User: What surface does this nanobody cover on its target, a DUF971 domain-containing protein from an Acidimicrobiia bacterium?

Target sequence: MSTFPQRIEVNEGTRVDITWDDGTETSYPARQLRVACMCAGCREPVGQAALQALLAGDDPITITETALVGGYALRFVFGPDGHGTGVYPLEDLRAMTESTAQ

Starting nanobody: EVQLVESGGGVVQPGGSLRLSCVASRIPFRIRSMAWYRQTPGNQRDWLATITFNGRLFYADSVKGRFTVSRDNAKNTVYLQMNSLRPEDTALYYCRDLNYGYWGQGTLVTVSS

Computed backbone of the complex, before any changes:
Amino acid sequence: MSTFPQRIEVNEGTRVDITWDDGTETSYPARQLRVACMCAGCREPVGQAALQALLAGDDPITITETALVGGYALRFVFGPDGHGTGVYPLEDLRAMTESTAQ
Amino acid sequence: EVQLVESGGGVVQPGGSLRLSCVASRIPFRIRSMAWYRQTPGNQRDWLATITFNGRLFYADSVKGRFTVSRDNAKNTVYLQMNSLRPEDTALYYCRDLNYGYWGQGTLVTVSS
């Protein structure tokens, strides 16, 4: 069974901190999450080109919403572009960081 | 402190090839998504290619089929293999850590006869 989030905090809009039910804590820059999006649009060349043009500028990538999806994934809505079509399985989120409980 | 150091730039004739390297230090490179950009004077940095932490590859249309991005996590290194180079590929080439937005200092590529 996958480890489950006990708390999800969006800090200053630019970082997501998750406290997991096994006691570990993980942290993700919003930019990291935005780059990791695997929705259909982000897999297309035009979607990637638009993302990378956004990232080349000076605007920070932010998280404006979080939601639990199906009990085993999270969804985020990002600023400044309003992107919210990516789904992040909980297991994948744990694999995207160095933070783990010993 | 985080450092991204590009190398492998130089002068090459049209149709030639170069391989750029970007060595990262003091970061957990394995979980970082990395990209290559280039910049000509007076212009914004243009995105060229991305390799995600889990190995997905994306390319700008202008370089697809000519450039290949790859990574070697054991060496904390991302590469850009550039083939069939054209004069319009002349630019300063940067690698970037996309997770945090860090830039390298750049390596100059000049394609001229």
């Amino acid at each position: 069974m996958s480890t489950f989030p006990q708390r999800i905090e969006v800090n200053e809009g630019t970082r997501v901190d998750i406290t997991w039910d096994d006691g570990t804590e993980t942290s993700y820059p919003a930019r990291q999450l935005r780059v990791a999006c695997m929705c259909a649009g982000c897999r297309e060349p035009v979607g990637q080109a638009a993302l990378q043009a956004l990232l080349a500028g000076d605007d920070p990538i932010t998280i404006t919403e979080t939601a639990l999806v199906g009990g085993y994934a999270l969804r985020f809505v990002f600023g400044p572009d309003g992107h919210g079509t990516g789904v992040y399985p909980l297991e994948d989120l744990r694999a995207m960081t160095e933070s783990t409980a010993q | 402190e985080v450092q991204l150091v590009e190398s492998g730039g130089g002068v090459v004739q049209p149709g030639g090839s170069l391989r750029l390297s970007c060595v990262a230090s003091r970061i957990p490179f394995r979980i970082r998504s990395m990209a290559w950009y280039r910049q000509t004077p007076g212009n914004q940095r243009d995105w060229l290619a991305t390799i995600t932490f889990n190995g997905r590859l994306f390319y700008a249309d202008s370089v697809k089929g000519r450039f290949t991005v790859s990574r070697d996590n054991a060496k904390n290194t991302v590469y850009l293999q550039m083939n069939s180079l054209r004069p319009e590929d002349t630019a300063l080439y940067y690698c970037r850590d996309l997770n945090y937005g860090y830039w390298g200092q750049g390596t100059l590529v000049t394609v001229s006869s």

Advisor: It covers a largely helical face. Its CDR1 and CDR2 loops meet the target around Met96, CDR2 also reaches the target's Met38 and Arg43, CDR3 lies by the target's Arg31 and Val35, and the framework rests against the target's Gln48 and Gln52. Numbering is sequential along each chain, rather than by an antibody scheme. All structures and binding outcomes here are computed, not measured. Each variant changes the nanobody and is compared with the template, the best design so far.

User: What happens with Pro28 to Ile in CDR1, plus Thr52 to Val, Phe53 to Tyr and Phe58 to Thr in CDR2?

Advisor: Predicted binding is stronger, and this variant becomes the template. Ile28 lies against the target's Glu98, as proline did. Val52 and Tyr53 both gain contact with the target's Ala36, a natural partner for nonpolar surfaces. Thr58 keeps phenylalanine's packing on the target's Arg43 and Gln48, adds Glu44, and hydrogen-bonds to the Arg43 backbone. No single change can take the credit.

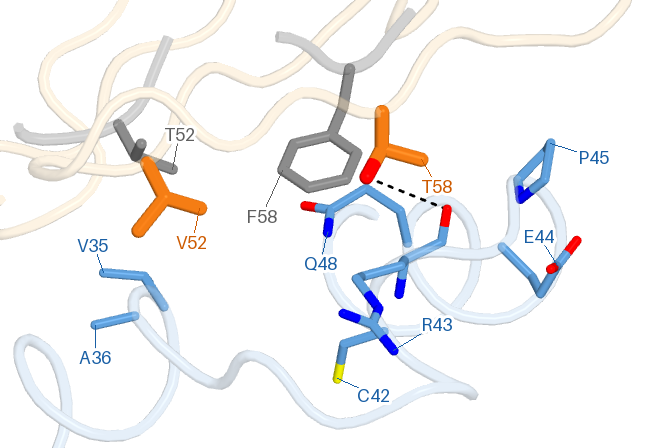
Phe58 to Thr and Thr52 to Val near the target's Ala36, Arg43 and Gln48, with old side chains gray, new ones orange and target residues blue. These views use one predicted model apiece and draw its polar contacts as dashes; the discussion ignores those that don't recur across predictions.

User: And Thr58 to Ser?

Advisor: It underperforms in silico. Serine still touches the target's Gln48 but loses Arg43 and Glu44, including the backbone hydrogen bond. Both side chains carry a hydroxyl, so threonine's extra methyl probably supplies packing and helps orient that group.

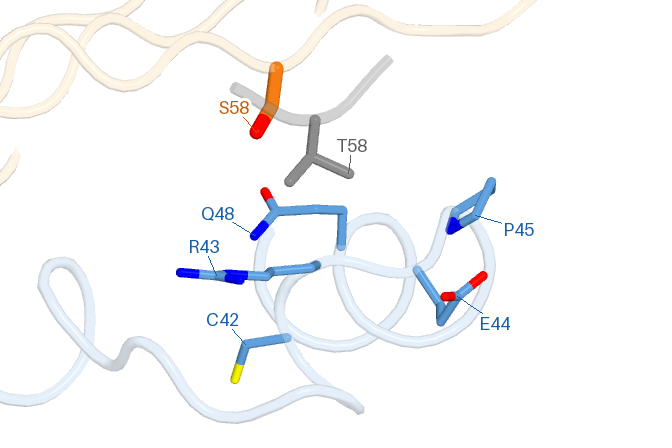
Thr58 to Ser beside the target's Arg43, Glu44 and Gln48.

User: What about Ser33 to Leu in CDR1?

Advisor: Predicted binding is much weaker. The small serine sits against the target's Val35, whereas the leucine variant has no reliable placement on the target. Leucine suits valine chemically, so a lack of room is the likelier problem.

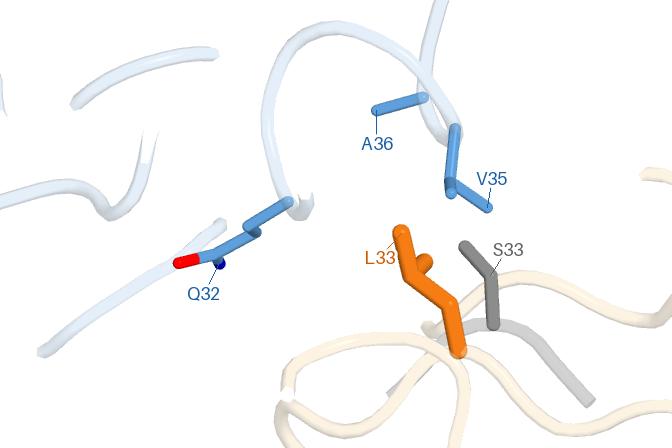
Ser33 to Leu near the target's Val35 and Ala36.

User: Suppose we combine Ile31 to Trp, Asn54 to Val, Tyr59 to Met and Gly101 to Glu.

Advisor: The combination is predicted to weaken binding. Ile31 rests on the target's Met96, Thr97 and Glu98; tryptophan keeps Met96 and bonds to the Ala95 backbone, but gives up Thr97 and Glu98. In CDR2, Val54 packs on the target's Met38, while position 59 remains peripheral. In CDR3, Glu101 forms a salt bridge with the target's Arg31. Attractive new contacts need not add up to an improvement.

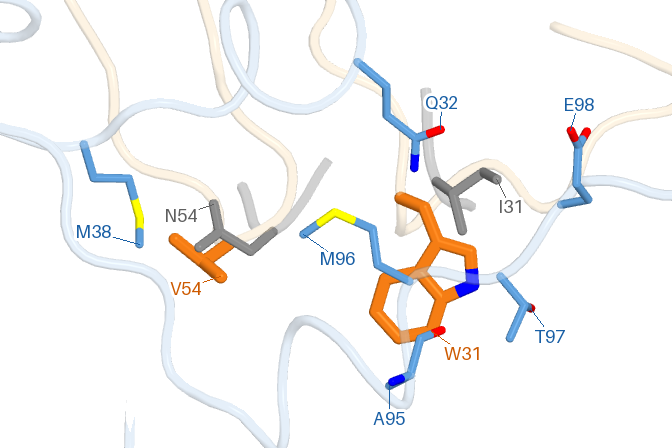
Ile31 to Trp and Asn54 to Val, with the target's Met38, Ala95 and Met96.

User: How about Thr50 to Tyr, Tyr53 to Gly, Asn54 to Asp and Thr58 to Leu, all in CDR2?

Advisor: This variant underperforms badly in silico, with no dependable binding arrangement. In the template, Thr50 hydrogen-bonds to the target's Gln48 and Gln52, Tyr53 covers its Ala36 and Met96, and Thr58 bonds to its backbone. Replacing all three may remove too much support, though their individual effects cannot be separated.

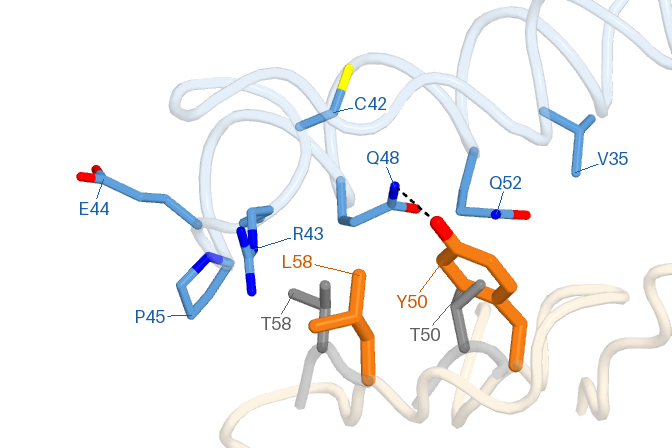
Thr50 to Tyr and Thr58 to Leu near the target's Arg43, Gln48 and Gln52.

User: What do Ile31 to Leu, Asn54 to Phe, Arg96 to Gly and Leu98 to Phe do?

Advisor: They are predicted to weaken binding greatly, and the complex is too uncertain to read. In CDR3, Arg96 sits near the target's like-charged Arg31, so removing it might seem helpful. But Leu98 fits against the target's Val35, where a rigid ring could be awkward, and any of the changes may be responsible.

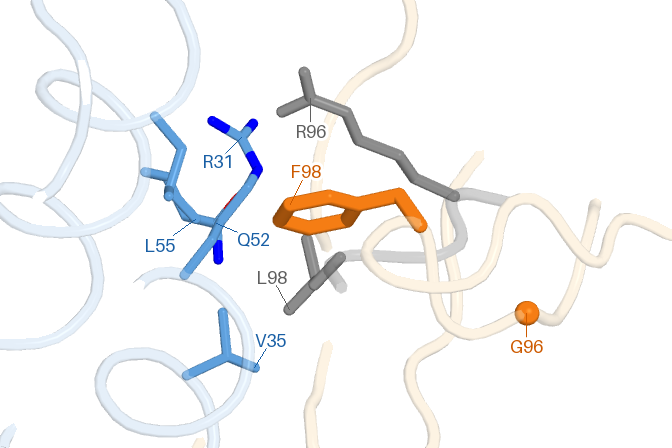
Leu98 to Phe and Arg96 to Gly beside the target's Arg31, Val35 and Leu55.

User: And Tyr53 to Met alone?

Advisor: Predicted binding is far weaker. Methionine retains the target's Met96 but loses Ala36, and the nanobody's Arg30, Ser33 and Thr50 also lose contacts. A broad, rigid ring seems to bridge the two target residues better than a flexible chain.

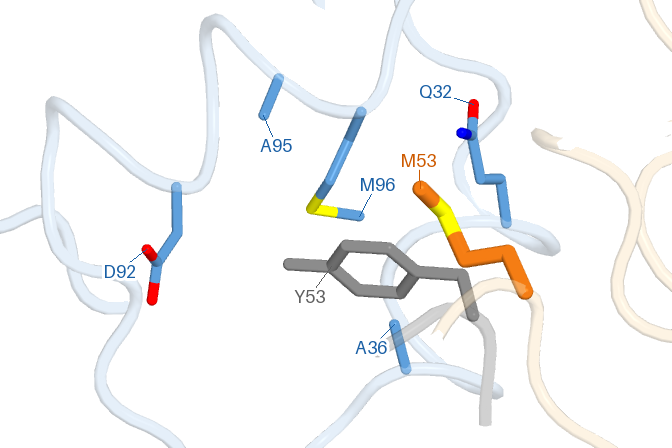
Tyr53 to Met near the target's Ala36 and Met96.

User: What about Tyr53 to Arg?

Advisor: It strongly underperforms in silico, and no trustworthy complex emerges. Arginine is also flexible, and it would bring a charge to the nonpolar patch that tyrosine covers, formed by the target's Ala36 and Met96. That fits a preference for a ring here.

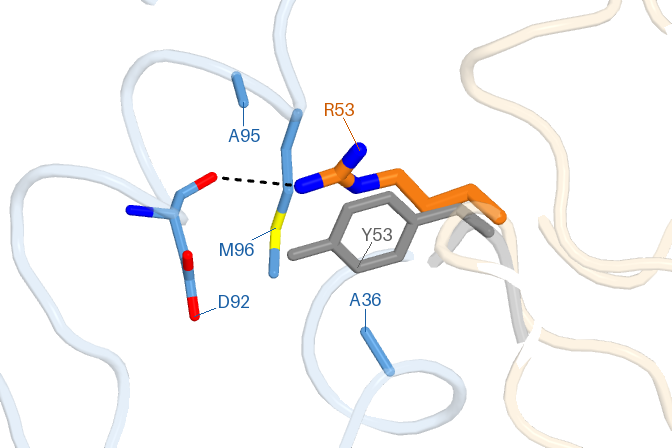
Tyr53 to Arg with the target's Ala36, Asp92 and Met96.

User: Consider Ile28 to Pro, Ile31 to Trp, Leu98 to Tyr and Asn99 to Ser.

Advisor: Predicted binding is much weaker, with the nanobody's position unresolved. In the template, both isoleucines touch the target's Glu98, while Leu98 and Asn99 bond through their backbones to its Arg31 and pack on Val35 and Gln32, respectively. Disturbing CDR1 and CDR3 together may be too much.

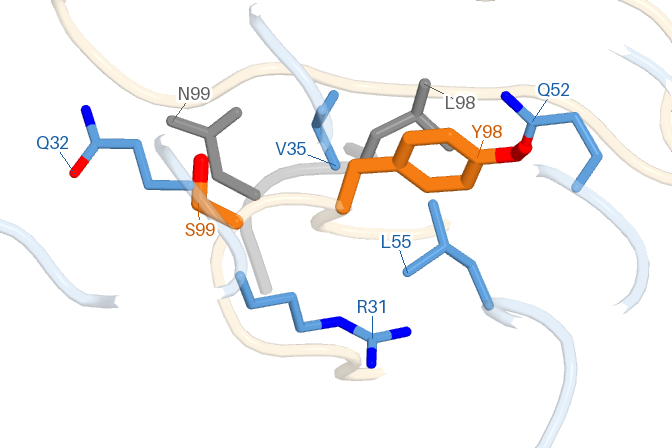
Leu98 to Tyr and Asn99 to Ser by the target's Arg31, Gln32 and Val35.

User: What does Leu57 to Tyr in CDR2 do?

Advisor: It outperforms the template in silico and replaces it. Leucine had no consistent target contact, and tyrosine only grazes the target's Met38. The nanobody's framework Tyr37 gains packing on the target's Gln52, so the effect may be indirect; the contacts do not fully explain it.

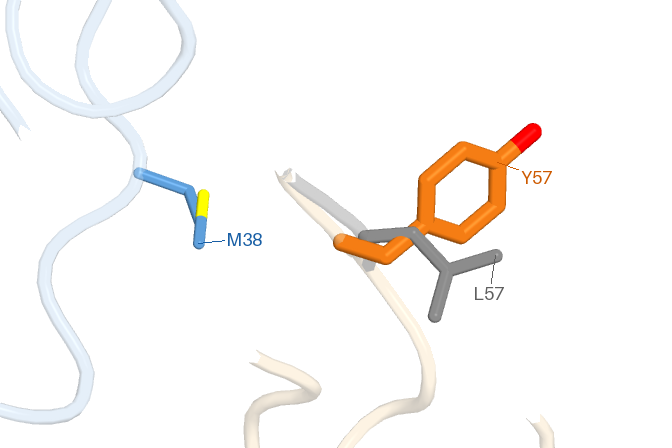
Leu57 to Tyr near the target's Met38.

User: And Ile28 to Val, Arg56 to Asn, Leu98 to Phe and Tyr100 to Ser?

Advisor: This set is predicted to weaken binding sharply, leaving no credible fit. Ile28 and Arg56 had touched the target's Glu98 and Met38, respectively, and Tyr100 was marginal. A ring again replaces Leu98, which packs against the target's Val35 and Gln52. Crowding there is plausible but unproven.

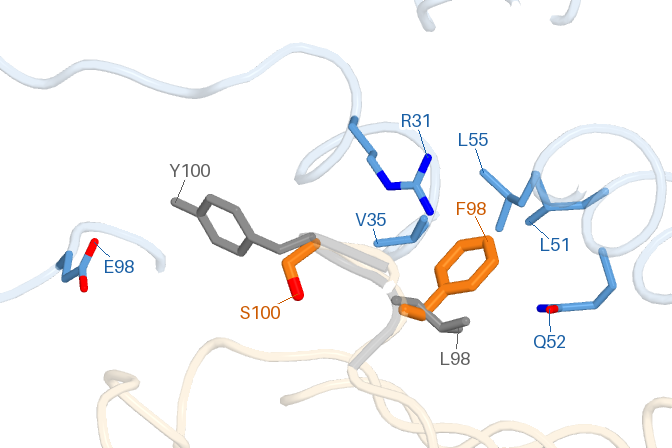
Leu98 to Phe and Tyr100 to Ser, laid onto the template's pose, near the target's Arg31, Val35 and Gln52.

User: How does Thr58 to Gly fare?

Advisor: Predicted binding is weaker. In this template, threonine bonds to the backbone of the target's Cys42 and Arg43 and packs on Arg43, Glu44 and Gln48. Glycine merely brushes the target. As with serine, a smaller residue seems to leave this spot underfilled.

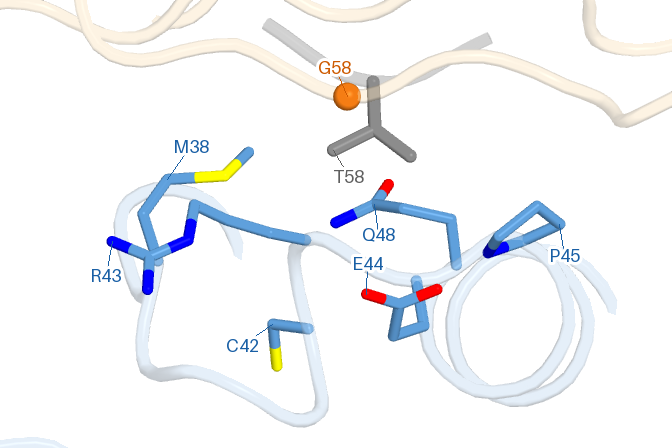
Thr58 to Gly beside the target's Cys42, Arg43 and Gln48.

User: And Ile31 to Val?

Advisor: Predicted binding is essentially unchanged, so the template keeps isoleucine. Valine loses the target's Thr97 but retains Met96 and Glu98, suggesting that a shorter branched, nonpolar side chain covers what matters.

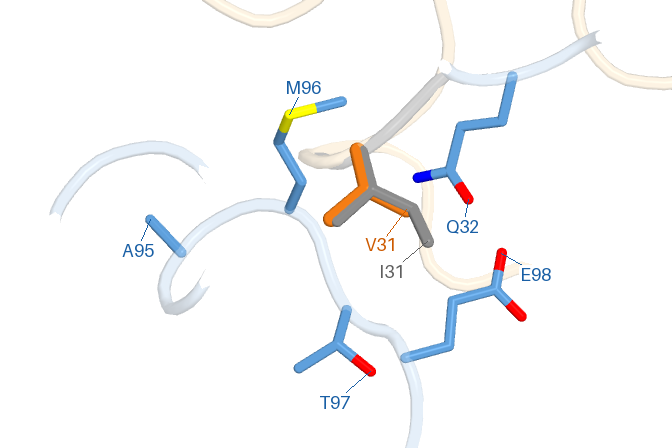
Ile31 to Val against the target's Met96, Thr97 and Glu98.

User: What about Arg56 to Gly in CDR2?

Advisor: This change is predicted to strengthen binding and joins the template. Arginine lay on the target's Met38, which glycine hardly reaches, and Thr58 loses its bond to the target's Arg43 backbone. Contacts therefore do not explain the gain. Glycine may ease the loop's turn or remove a poorly placed charge.

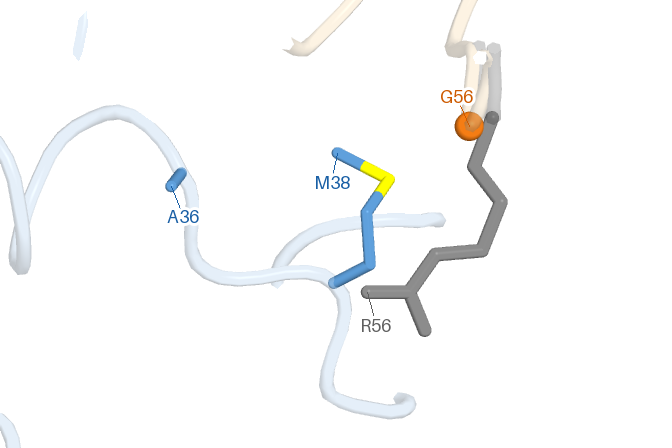
Arg56 to Gly near the target's Ala36 and Met38.

User: Suppose we make Ile31 to Phe, Ser33 to Asp, Arg96 to Lys and Asn99 to Leu.

Advisor: Predicted binding is far weaker, and no convincing arrangement appears. Aspartate would put a charge where serine meets the target's nonpolar Val35. The other changes could disturb Ile31 on the target's Met96, Arg96's bond to its Leu55 backbone, and Asn99 on its Gln32. The cause remains open.

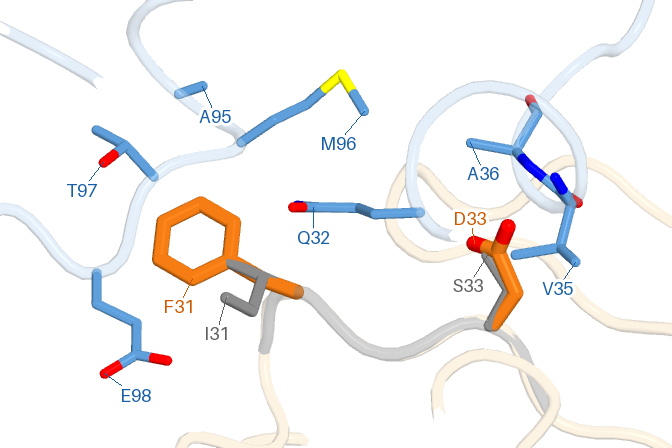
Ile31 to Phe and Ser33 to Asp, laid onto the template's pose, by the target's Val35 and Met96.

User: What happens with Val52 to Thr, Thr58 to Asn, Asn99 to Asp and Tyr100 to Asp?

Advisor: The variant underperforms by a wide margin in silico. Asn58 adds hydrogen bonds to the target backbone at Arg43 and Glu44 but loses packing on Glu44. Thr52 keeps valine's neighbors, the target's Ala36 and Met38, while offering them a more polar surface. The aspartates keep their predecessors' contacts, though the nanobody's Ile31, Arg96 and Leu98 lose some. Added polar groups may cost more to strip of water than their bonds repay.

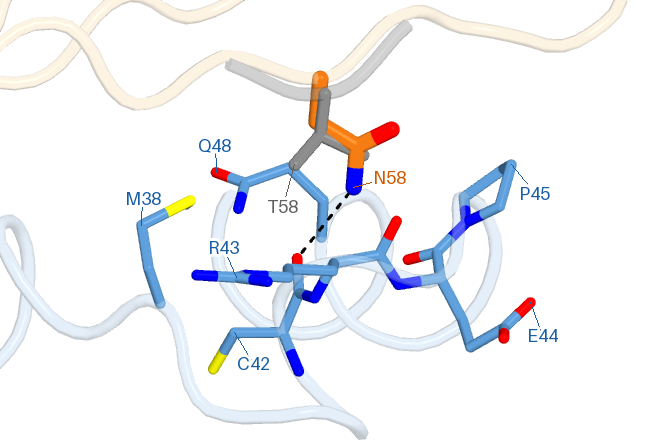
Thr58 to Asn beside the target's Cys42, Arg43 and Glu44.

User: And Ile28 to Thr, Arg30 to Ser, Val52 to Thr and Thr58 to Gly?

Advisor: Together they are predicted to weaken binding greatly. Thr28 and Thr52 keep the old contacts, but Ser30 loses arginine's bonds to the target backbone at Ala95 and Thr97. Gly58, already unfavorable alone, gives up threonine's packing and hydrogen bonding. The nanobody also loses contacts with the target's Ala49 and Gln52, suggesting a broader loosening.

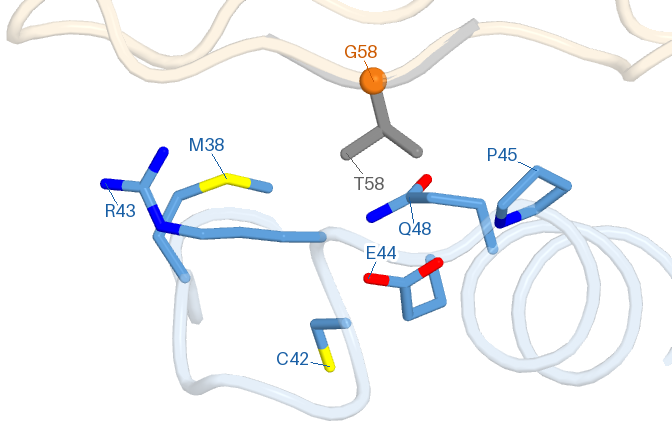
Thr58 to Gly near the target's Cys42, Arg43 and Glu44.

User: What about Ile31 to Lys?

Advisor: Predicted binding is weaker. Lysine keeps isoleucine's packing partners and bonds to the target backbone at Ala95 and Thr97, but the nanobody's Arg30 loses its own Ala95 bond. The neighboring positive side chains may compete, whereas isoleucine or valine leaves that site to arginine.

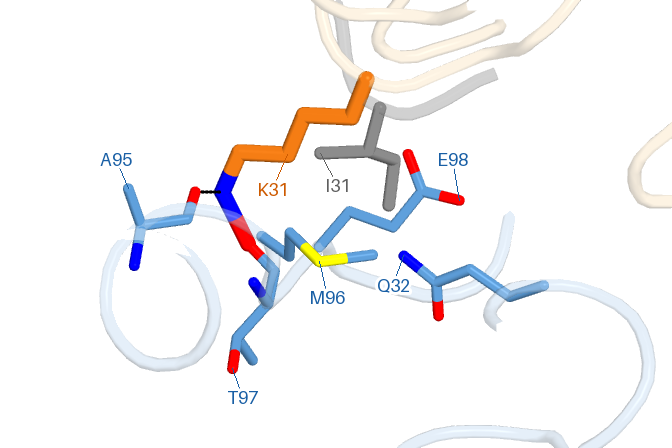
Ile31 to Lys beside the target's Ala95, Met96 and Thr97.

User: Which design comes out best, and what does this target want?

Advisor: The best carries Pro28 to Ile, Thr52 to Val, Phe53 to Tyr, Arg56 to Gly, Leu57 to Tyr and Phe58 to Thr. Its predicted binding is much stronger than the starting nanobody's, with a confidently modelled interface.

Final nanobody: EVQLVESGGGVVQPGGSLRLSCVASRIIFRIRSMAWYRQTPGNQRDWLATIVYNGGYTYADSVKGRFTVSRDNAKNTVYLQMNSLRPEDTALYYCRDLNYGYWGQGTLVTVSS

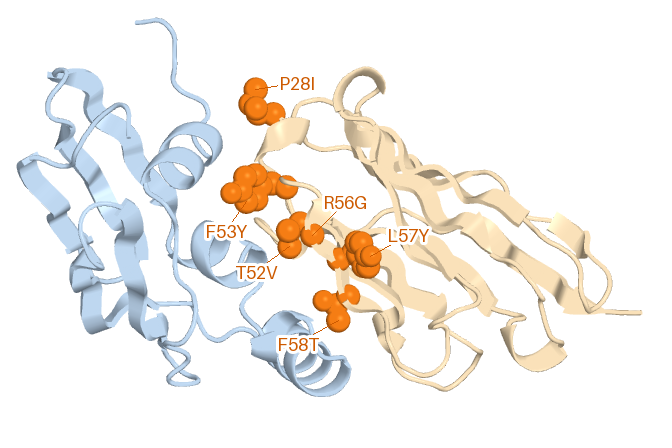
The final complex, with the target pale blue, the nanobody pale orange and side chains that differ from the start as orange spheres.

The predictions favor a ring at nanobody position 53 across the target's Ala36 and Met96, threonine at 58 against its Cys42 to Gln48 stretch, a small residue at 33 beside its Val35, and isoleucine or valine at 31 on its Met96 and Glu98. They also favor Gly56 and Tyr57, for less clear reasons.

The remaining support is less directly tested. The nanobody's Tyr37, Trp47 and Thr50 hold the target around Gln48 and Gln52, Val52 covers its Ala36 and Met38, Arg30 bonds to its backbone, and Leu98 and Asn99 engage its Arg31.

The predictions argue against bulk at nanobody position 33, flexible chains at 53, shrinking 58 and lysine at 31, and more tentatively against rings at 31 or 98. Close fit appears to matter more here than extra hydrogen bonds.